The site on this actinomycete polyketide cyclase asks an antibody to satisfy two kinds of chemistry at once. Acidic and polar side chains, which need partners when they lose their water, lie among small hydrophobic patches on a surface built from helices, strands and loops.

Target sequence: MTATRTMQADADIVFNTASDDTRALAWLPPSLRTCEIVVNTDERTLEWRRNDEQCAYLRVEQGGAGTSEVELRLPDDTGGDDALRALEAEVAENFTAG

Starting antibody Fv: VH: QVQLQESGPGLVKPSETLSLTCTVSGFSVKDHFLHWVRQAPGKGLEWLGVIFLIGFTVYNTPFTSRLTISVDTSKNQFSLKLSSVTAADTAVYYCARFGLFTDAHWGQGTLVTVSS VL: EIVLTQSPDFQSVTPKEKVTITCRASQSIEGALHWYQQKPDQSPKLLIKHGSTLVSGIPSRFSGSGSGTDFTLTINSLEAEDAATYYCQQLYRYPLTFGQGTKLEIK

A model of the two together, with the target as the first chain:
Amino acid sequence: MTATRTMQADADIVFNTASDDTRALAWLPPSLRTCEIVVNTDERTLEWRRNDEQCAYLRVEQGGAGTSEVELRLPDDTGGDDALRALEAEVAENFTAG
Amino acid sequence: QVQLQESGPGLVKPSETLSLTCTVSGFSVKDHFLHWVRQAPGKGLEWLGVIFLIGFTVYNTPFTSRLTISVDTSKNQFSLKLSSVTAADTAVYYCARFGLFTDAHWGQGTLVTVSS
Amino acid sequence: EIVLTQSPDFQSVTPKEKVTITCRASQSIEGALHWYQQKPDQSPKLLIKHGSTLVSGIPSRFSGSGSGTDFTLTINSLEAEDAATYYCQQLYRYPLTFGQGTKLEIK
Repeated sequence: MTATRTMQADADIVFNTASDDTRALAWLPPSLRTCEIVVNTDERTLEWRRNDEQCAYLRVEQGGAGTSEVELRLPDDTGGDDALRALEAEVAENFTAG
Repeated sequence: QVQLQESGPGLVKPSETLSLTCTVSGFSVKDHFLHWVRQAPGKGLEWLGVIFLIGFTVYNTPFTSRLTISVDTSKNQFSLKLSSVTAADTAVYYCARFGLFTDAHWGQGTLVTVSS
Repeated sequence: EIVLTQSPDFQSVTPKEKVTITCRASQSIEGALHWYQQKPDQSPKLLIKHGSTLVSGIPSRFSGSGSGTDFTLTINSLEAEDAATYYCQQLYRYPLTFGQGTKLEIK
């Protein structure tokens, strides 16, 4: 199931926050914490894999005027909107350093 | 296989800049959070800082004015510069790739002695 | 800054005994704690990640437990090769910090 959210932050900041597993306790569904993470910085994508299968996928696209479009695909159709809302909260906290 | 290897001068004079390079293989430096950690002889581990995917850095508080961590993606390397060193900066320096949910990969460490 | 306090600083132990090392955080770090083993002249070796997850290749006599502020590393039947210094590390907030270390020696 795919959830989407527009975030009021630059794509690089959103992507860095999503990639920081120090922050993952706050937003990432617990079932994904044992997955291997595959990062593609050029495409701003994250892939969570288990046993050669994709469990979850995140993509960040630059939007207009300091915004980002974030897509999250989870193995089931629950919790995606809540996860993105929690990620947005972490982005706001992380952004205070810039 | 994932490997990290520190390199640089083993002896640095007081007041000069300590400069180390970490050469990595098995992964791209641009795709991982990368850390420097040091250990003074007979002492514990001290985290120095991290460079983020987007080039931002976070340094441990005592080092914010003296430490620079940078990355060179074309050489698949990242580096540490510590300015104005004293004998207190004598330590084994490690580069590392680690995270909360990932396995840790450490270089073998390199001893840097600060001596006049 | 989050301070990690290990206990004990030093322990002399007999093979086959159970060993318990504790790490207390100055504030809650949820489960964001690693345990490392370091032998002389070697880099740290990760044993336990995220409080309780045993790293692949680490003997099952090692286990980790705890959450919040109080964490424990247990060696269930000590072997001679387990003589080393053990460190906890928190990965909850920057700056990342280590405990002061616990040195285990064989009697």

Every structure and outcome here comes from prediction, and none from measurement. Numbering is sequential along each chain; binder residues are marked VH or VL, and unmarked residues are the target's. Each trial edits the template, meaning the best design so far.

In the starting model, CDR-H1 meets Val39, Thr41 and Asp42, and joins CDR-H2 against the helix bearing Asn16 and Ser19. In CDR-H3, VH Leu100 and VH Phe101 make backbone hydrogen bonds to Asp21 and cover Leu25. From CDR-L3, VL Tyr94 hydrogen-bonds to Asp20.

## Trial 1: VL 30

Relative to the template, VL Glu30 to Asp is predicted to bind worse. The shorter CDR-L1 side chain rests against Leu25, which glutamate only grazes. VL Tyr94 gains a hydrogen bond to Thr22, but VH Phe101 leaves Leu25 and VH Asp31 leaves Val39. A carboxylate may be a poor substitute for an aromatic ring beside a leucine.

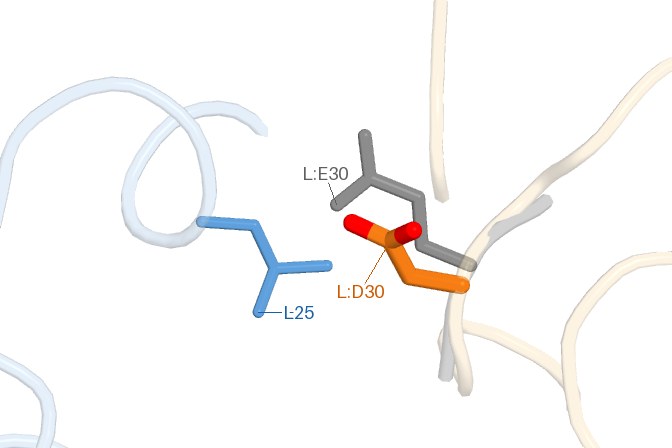
VL Glu30 to Asp beside Leu25, with the old side chain gray, the new one orange and the target blue. Each close-up shows one of several predicted models, with close polar atoms joined by dashes; the description keeps to bonds found in a majority of the models.

## Trial 2: VH 33 and VL 31

VH Phe33 to Asn with VL Gly31 to Leu brings essentially no predicted change, and the template stays. In CDR-H1, the ring's packing against Asn16, Ser19 and Asp20 dwindles to a brush with Asp20, while the CDR-L1 leucine finds no lasting partner. VH Asp31 also loses Val39 and Thr41. New packing may compensate: VH Leu53 on Val39, VH Phe56 on Asn16 and VL Tyr94 on Arg23.

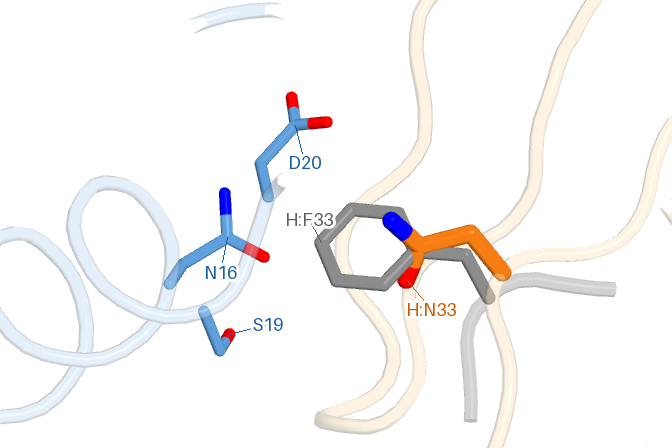
VH Phe33 to Asn, with Asn16, Ser19 and Asp20.

## Trial 3: VH 99

For binding to the target, VH Gly99 to Ser is predicted to be strongly detrimental. This CDR-H3 glycine hardly reaches Asp21, yet the serine variant cannot be placed reliably. Glycine may provide the room or backbone shape that lets the following residues bond to Asp21.

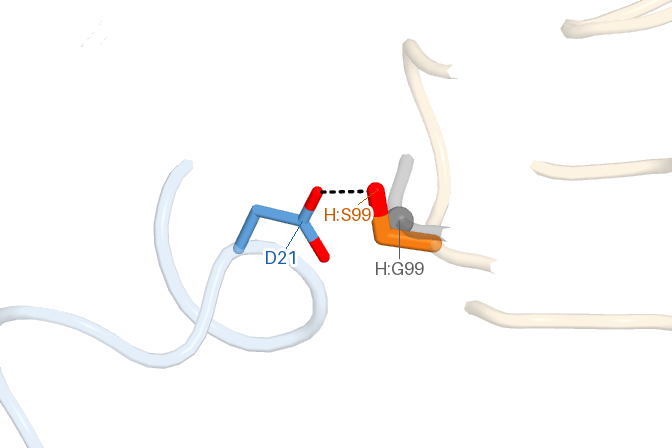
VH Gly99 to Ser beside Asp21.

## Trial 4: VL 91

The computed verdict on VL Leu91 to Arg is greatly reduced binding. The CDR-L3 leucine only skims Thr22, and the variant has no dependable docked structure. A long, charged side chain may be hard to house here, though no contacts confirm this.

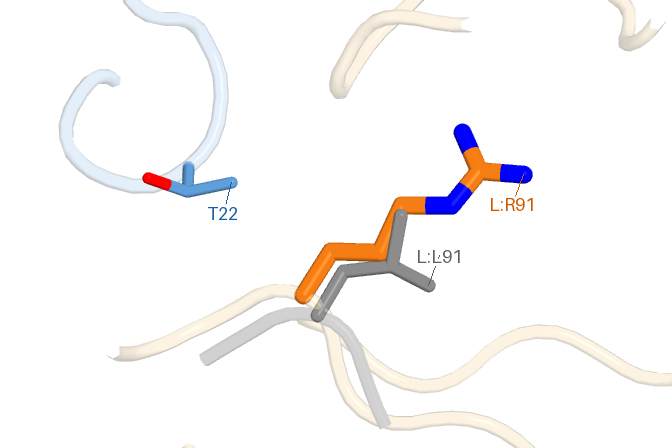
VL Leu91 to Arg beside Thr22.

## Trial 5: VH 33

Carrying VH Phe33 to Arg, the binder is expected to attach far less firmly. The edit removes the ring lying on Asn16, Ser19 and Asp20, and no clear binding arrangement emerges. Arginine might seem a natural partner for Asp20, but may be too long for this space.

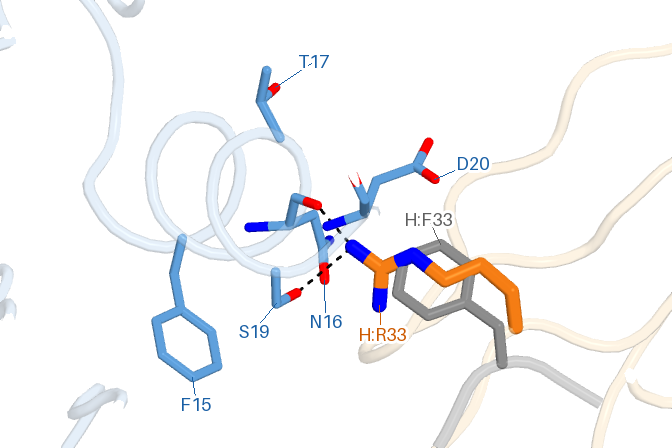
VH Phe33 to Arg, with Phe15, Asn16, Thr17, Ser19 and Asp20.

## Trial 6: VH 33

Relative to the template, VH Phe33 to Tyr is predicted to bind much worse. Merely adding a hydroxyl to the ring that faces Asn16, Ser19 and Asp20 leaves the complex uncertain. Alongside the arginine and asparagine results, this suggests a limit on side-chain length.

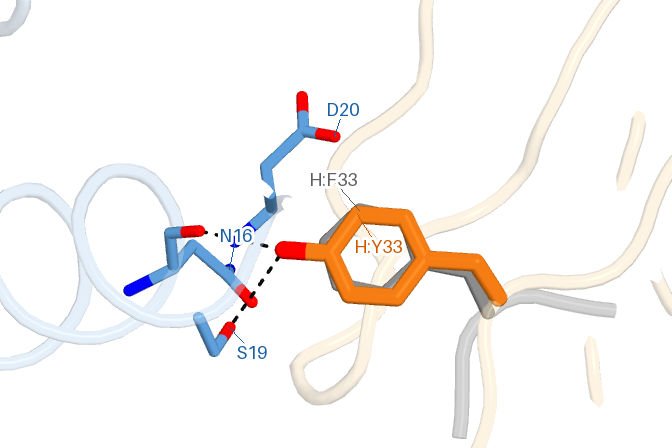
VH Phe33 to Tyr, with Asn16, Ser19 and Asp20.

## Trial 7: VH 52 and VH 99

VH Phe52 to Ile with VH Gly99 to Ala registers as a large predicted regression. The template's CDR-H2 ring lies against Asn16 and its glycine sits near Asp21; the variant's contacts cannot be read with confidence. Either edit, or both, could be responsible.

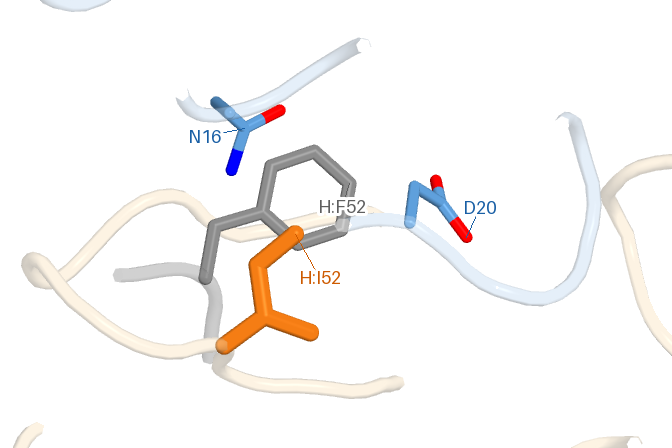
VH Phe52 to Ile, with Asn16 and Asp20.

## Trial 8: VH 53 and VL 94

VH Leu53 to Phe with VL Tyr94 to Val is highly detrimental to modelled binding. The CDR-H2 leucine fits against Phe15 and Ser19 and makes a backbone hydrogen bond to Asn16, while the tyrosine bonds to Asp20. Valine's side chain cannot supply that bond, and phenylalanine may crowd the helix. No trustworthy complex results, and the two effects cannot be separated.

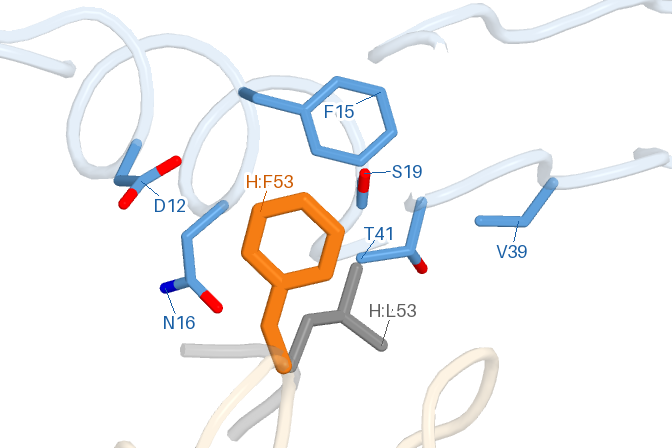
VH Leu53 to Phe, overlaid on the template's pose, with Asp12, Phe15, Asn16, Ser19, Val39 and Thr41.

## Trial 9: VH 31 and VH 102

The verdict on VH Asp31 to Asn with VH Thr102 to Glu is sharply reduced predicted binding. The CDR-H1 aspartate touches Val39 and bonds to Thr41, and the CDR-H3 threonine lies just within reach of Asp21 and Ile37. The variant has no reliable placement. Repulsion between the new glutamate and Asp21 is plausible, but this trial isolates neither edit.

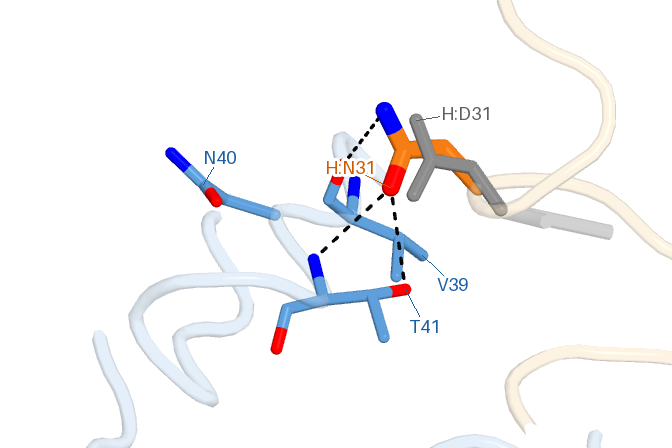
VH Asp31 to Asn, with Val39, Asn40 and Thr41.

## Trial 10: VH 99

With VH Gly99 to Asn, the binder is expected to hold far less firmly. An amide now occupies the glycine's place near Asp21, and the docking is again unresolved. As with serine, the ability to hydrogen-bond apparently does not repay the cost of a side chain.

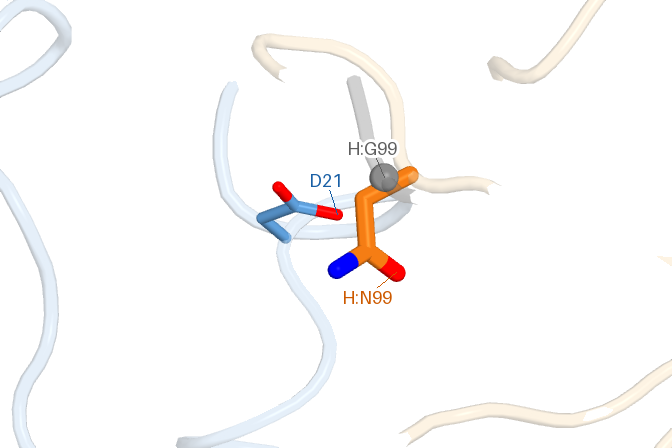
VH Gly99 to Asn beside Asp21.

## Trial 11: VH 31 and VL 92

Relative to the template, VH Asp31 to Asn with VL Tyr92 to Phe is predicted to bind far better, and this variant becomes the template. VH Asn31 keeps the contacts with Val39 and Thr41 and adds a hydrogen bond to the Thr41 backbone, plausibly because an amide can donate where a carboxylate only accepts. In CDR-L3, VL Phe92 settles onto hydrophobic Leu25, where tyrosine only brushes Thr22 and Leu25.

Elsewhere, VH Phe52 gains Phe15 and Ser19 and VH Leu53 gains Thr41, while VH Ile54 leaves Asp12 and Asn16 and VH Phe101 leaves Ala24. Neither edit can take sole credit, but the result points to VH Glu102 as the likely liability in trial 9.

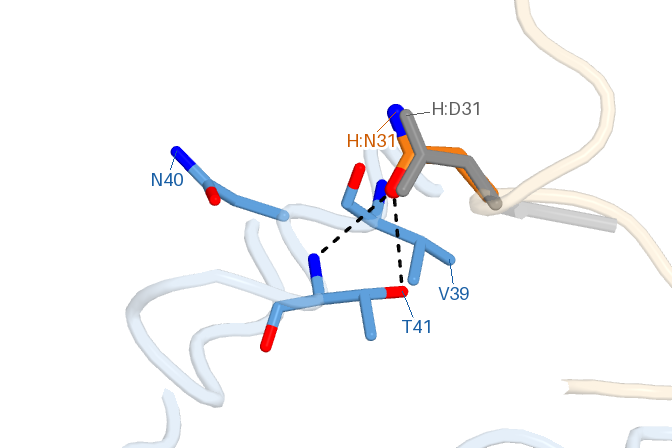
VH Asp31 to Asn, with Val39, Asn40 and Thr41.

## Trial 12: VH 99 and VL 92

VH Gly99 to Ser with VL Phe92 to Leu marks a large computed regression. The edits remove the ring on Leu25 and add a side chain near Asp21, leaving no convincing complex. Serine is damaging by itself in trial 3, so little can be concluded about the leucine.

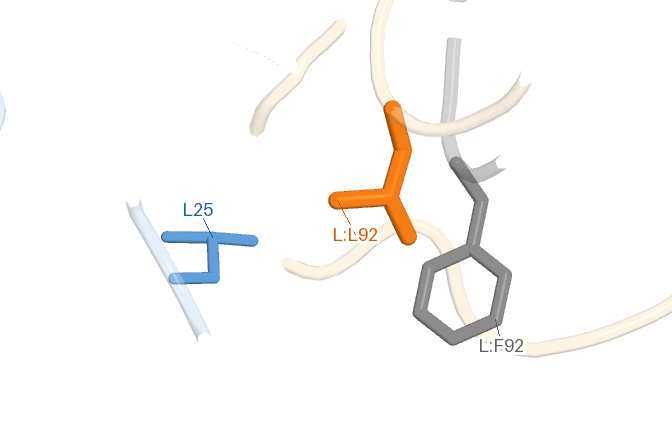
VL Phe92 to Leu beside Leu25.

## Trial 13: VL 94

For predicted binding, VL Tyr94 to Thr is severely detrimental. Tyrosine hydrogen-bonds to Asp20 and lies across Asp20, Thr22 and Arg23, whereas threonine retains only Thr22. CDR-H2 packing also shifts. Both side chains carry a hydroxyl, so the tyrosine's reach and broad surface seem to be what matter.

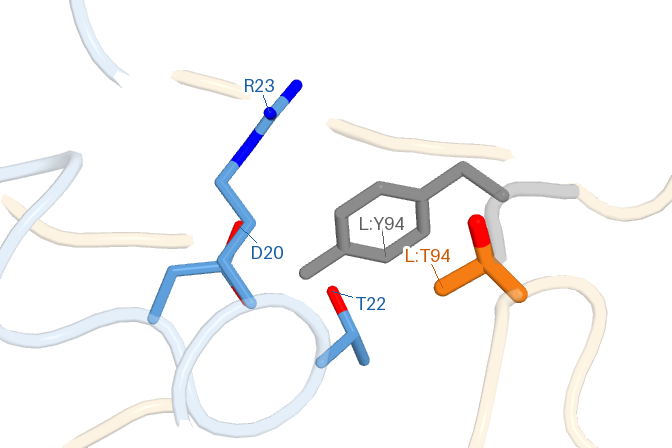
VL Tyr94 to Thr, with Asp20, Thr22 and Arg23.

## Trial 14: VH 99

The modelled verdict on VH Gly99 to Pro is much weaker binding. Contact with Asp21 stays marginal, but VH Asn31 loses its bond to the Thr41 backbone and VH Phe52 leaves Phe15 and Ser19. VL Arg93 gains a salt bridge to target Glu93 while approaching the like charge of Arg23. Proline's constrained backbone may alter how the whole Fv sits.

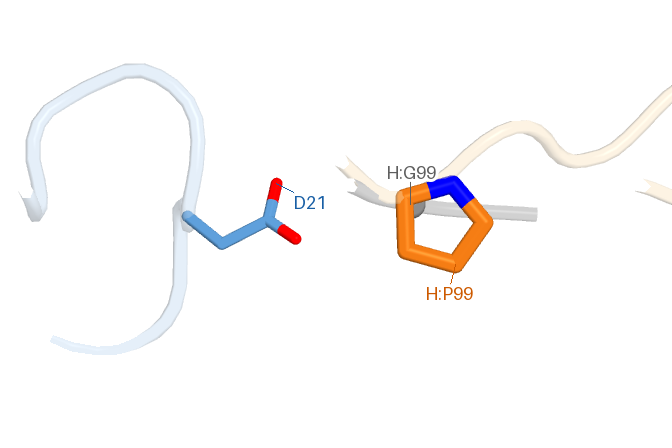
VH Gly99 to Pro beside Asp21.

## Trial 15: VH 33

Carrying VH Phe33 to His, the binder is predicted to attach about as firmly, so the template keeps phenylalanine. Histidine preserves the packing on Ser19 and Asp20 and hydrogen-bonds to the side chain and backbone of Ser19, while CDR-H2 exchanges some contacts for others. The compact ring fits the proposed length limit, and its bonds may only repay the cost of shedding water.

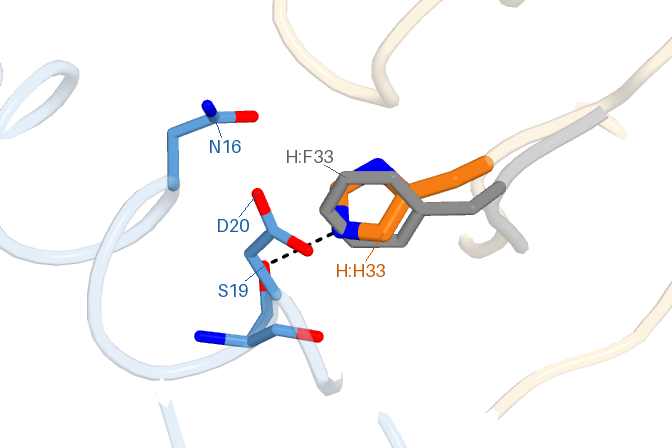
VH Phe33 to His, with Asn16, Ser19 and Asp20.

## Trial 16: VH 53 and VH 99

Compared with the template, VH Leu53 to Ile with VH Gly99 to Ala is expected to bind worse. Isoleucine trades the leucine's Thr41 contact for Phe15 and Asn16, and alanine meets Asp21 more fully than glycine. However, VH Phe52 loses Phe15 and Ser19, and VH Phe56 loses Asn16. The other VH 99 variants cast suspicion on alanine, though its effect is not isolated.

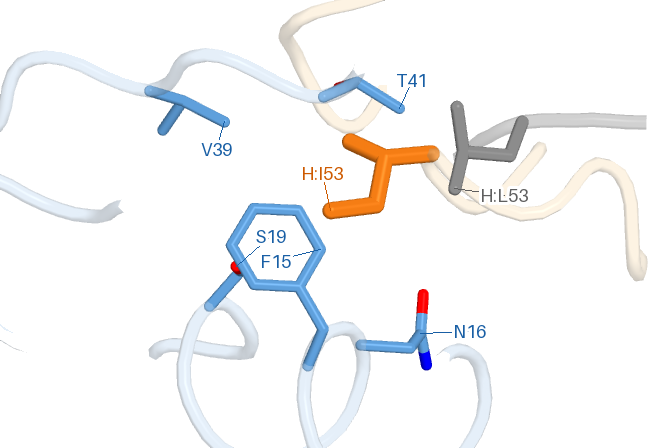
VH Leu53 to Ile, with Phe15, Asn16, Ser19, Val39 and Thr41.

## Trial 17: VH 54

For binding to the target, VH Ile54 to Phe is predicted to be beneficial, and it enters the template. Where isoleucine has no consistent contact, the CDR-H2 ring reaches Asp12, Phe15 and Thr41. Its larger surface probably helps by spanning the helix and the neighbouring loop. VH Leu53 leaves Thr41 and regains Phe15 and its backbone bond to Asn16, while VH Phe52 releases Phe15 and Ser19.

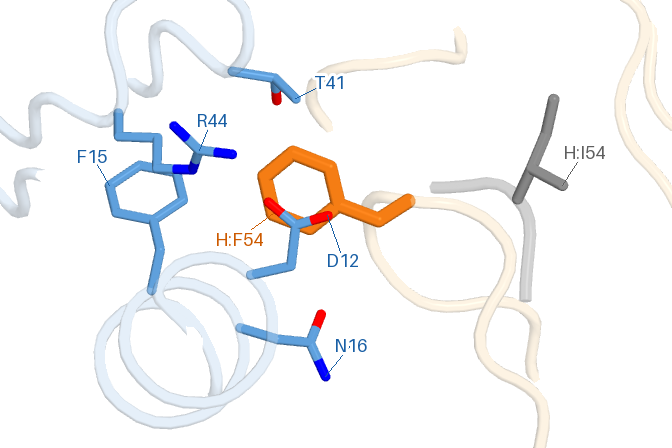
VH Ile54 to Phe, with Asp12, Phe15, Asn16, Thr41 and Arg44.

## Trial 18: VH 52

The computed verdict on VH Phe52 to Gln is improved binding, and the edit is kept. In this template the ring only grazes Asn16 and Asp20, whereas glutamine both lies against Asn16 and hydrogen-bonds to it. VH Leu53 also recovers Thr41. Pairing amide with amide, together with that packing, appears to outweigh VH Phe101 losing its backbone bond and packing with Asp21.

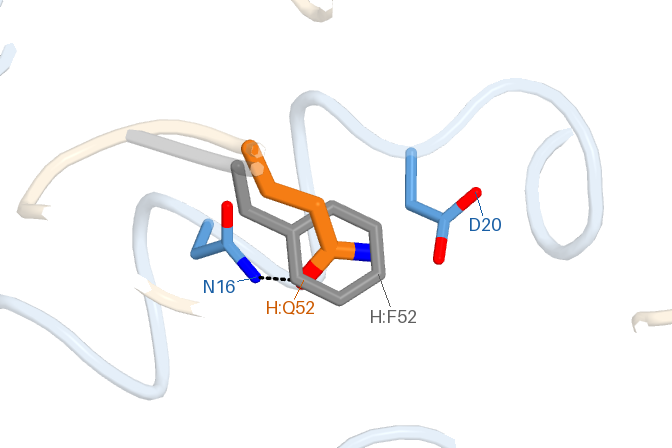
VH Phe52 to Gln, with Asn16 and Asp20.

## What the target wants

The best design is that of trial 18, predicted to bind far better than the start. It carries VH Asp31 to Asn, VH Phe52 to Gln, VH Ile54 to Phe and VL Tyr92 to Phe.

Final sequence: VH: QVQLQESGPGLVKPSETLSLTCTVSGFSVKNHFLHWVRQAPGKGLEWLGVIQLFGFTVYNTPFTSRLTISVDTSKNQFSLKLSSVTAADTAVYYCARFGLFTDAHWGQGTLVTVSS VL: EIVLTQSPDFQSVTPKEKVTITCRASQSIEGALHWYQQKPDQSPKLLIKHGSTLVSGIPSRFSGSGSGTDFTLTINSLEAEDAATYYCQQLFRYPLTFGQGTKLEIK

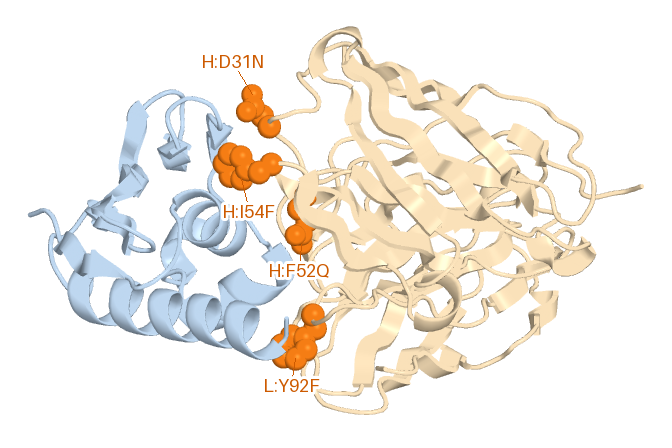
The whole final complex, with the target pale blue, the binder pale orange and side chains that differ from the start as orange spheres.

The predictions favor neutral amides facing the site's uncharged polar groups: VH Gln52 at Asn16 and VH Asn31 at Thr41, although the latter's gain is seen only together with VL Phe92. The target's acids are met by a salt bridge from VH Lys30 to Asp42, a backbone bond from VH Leu100 to Asp21, and the long reach of VL Tyr94 to Asp20.

Around these bonds, the models favor hydrophobic cover. VH Leu53, VH Phe54 and VH Phe56 line the helix from Asp12 to Asn16, while VH Leu100, VH Phe101 and VL Phe92 gather on Leu25. VH 33 suits a compact ring, either phenylalanine or histidine.

The predictions disfavor tyrosine or arginine at VH 33, arginine at VL 91, aspartate at VL 30, a short side chain at VL 94 and probably glutamate at VH 102. Most consistently, they favor keeping VH Gly99: it scarcely touches the target, yet every variant that replaces it fares worse.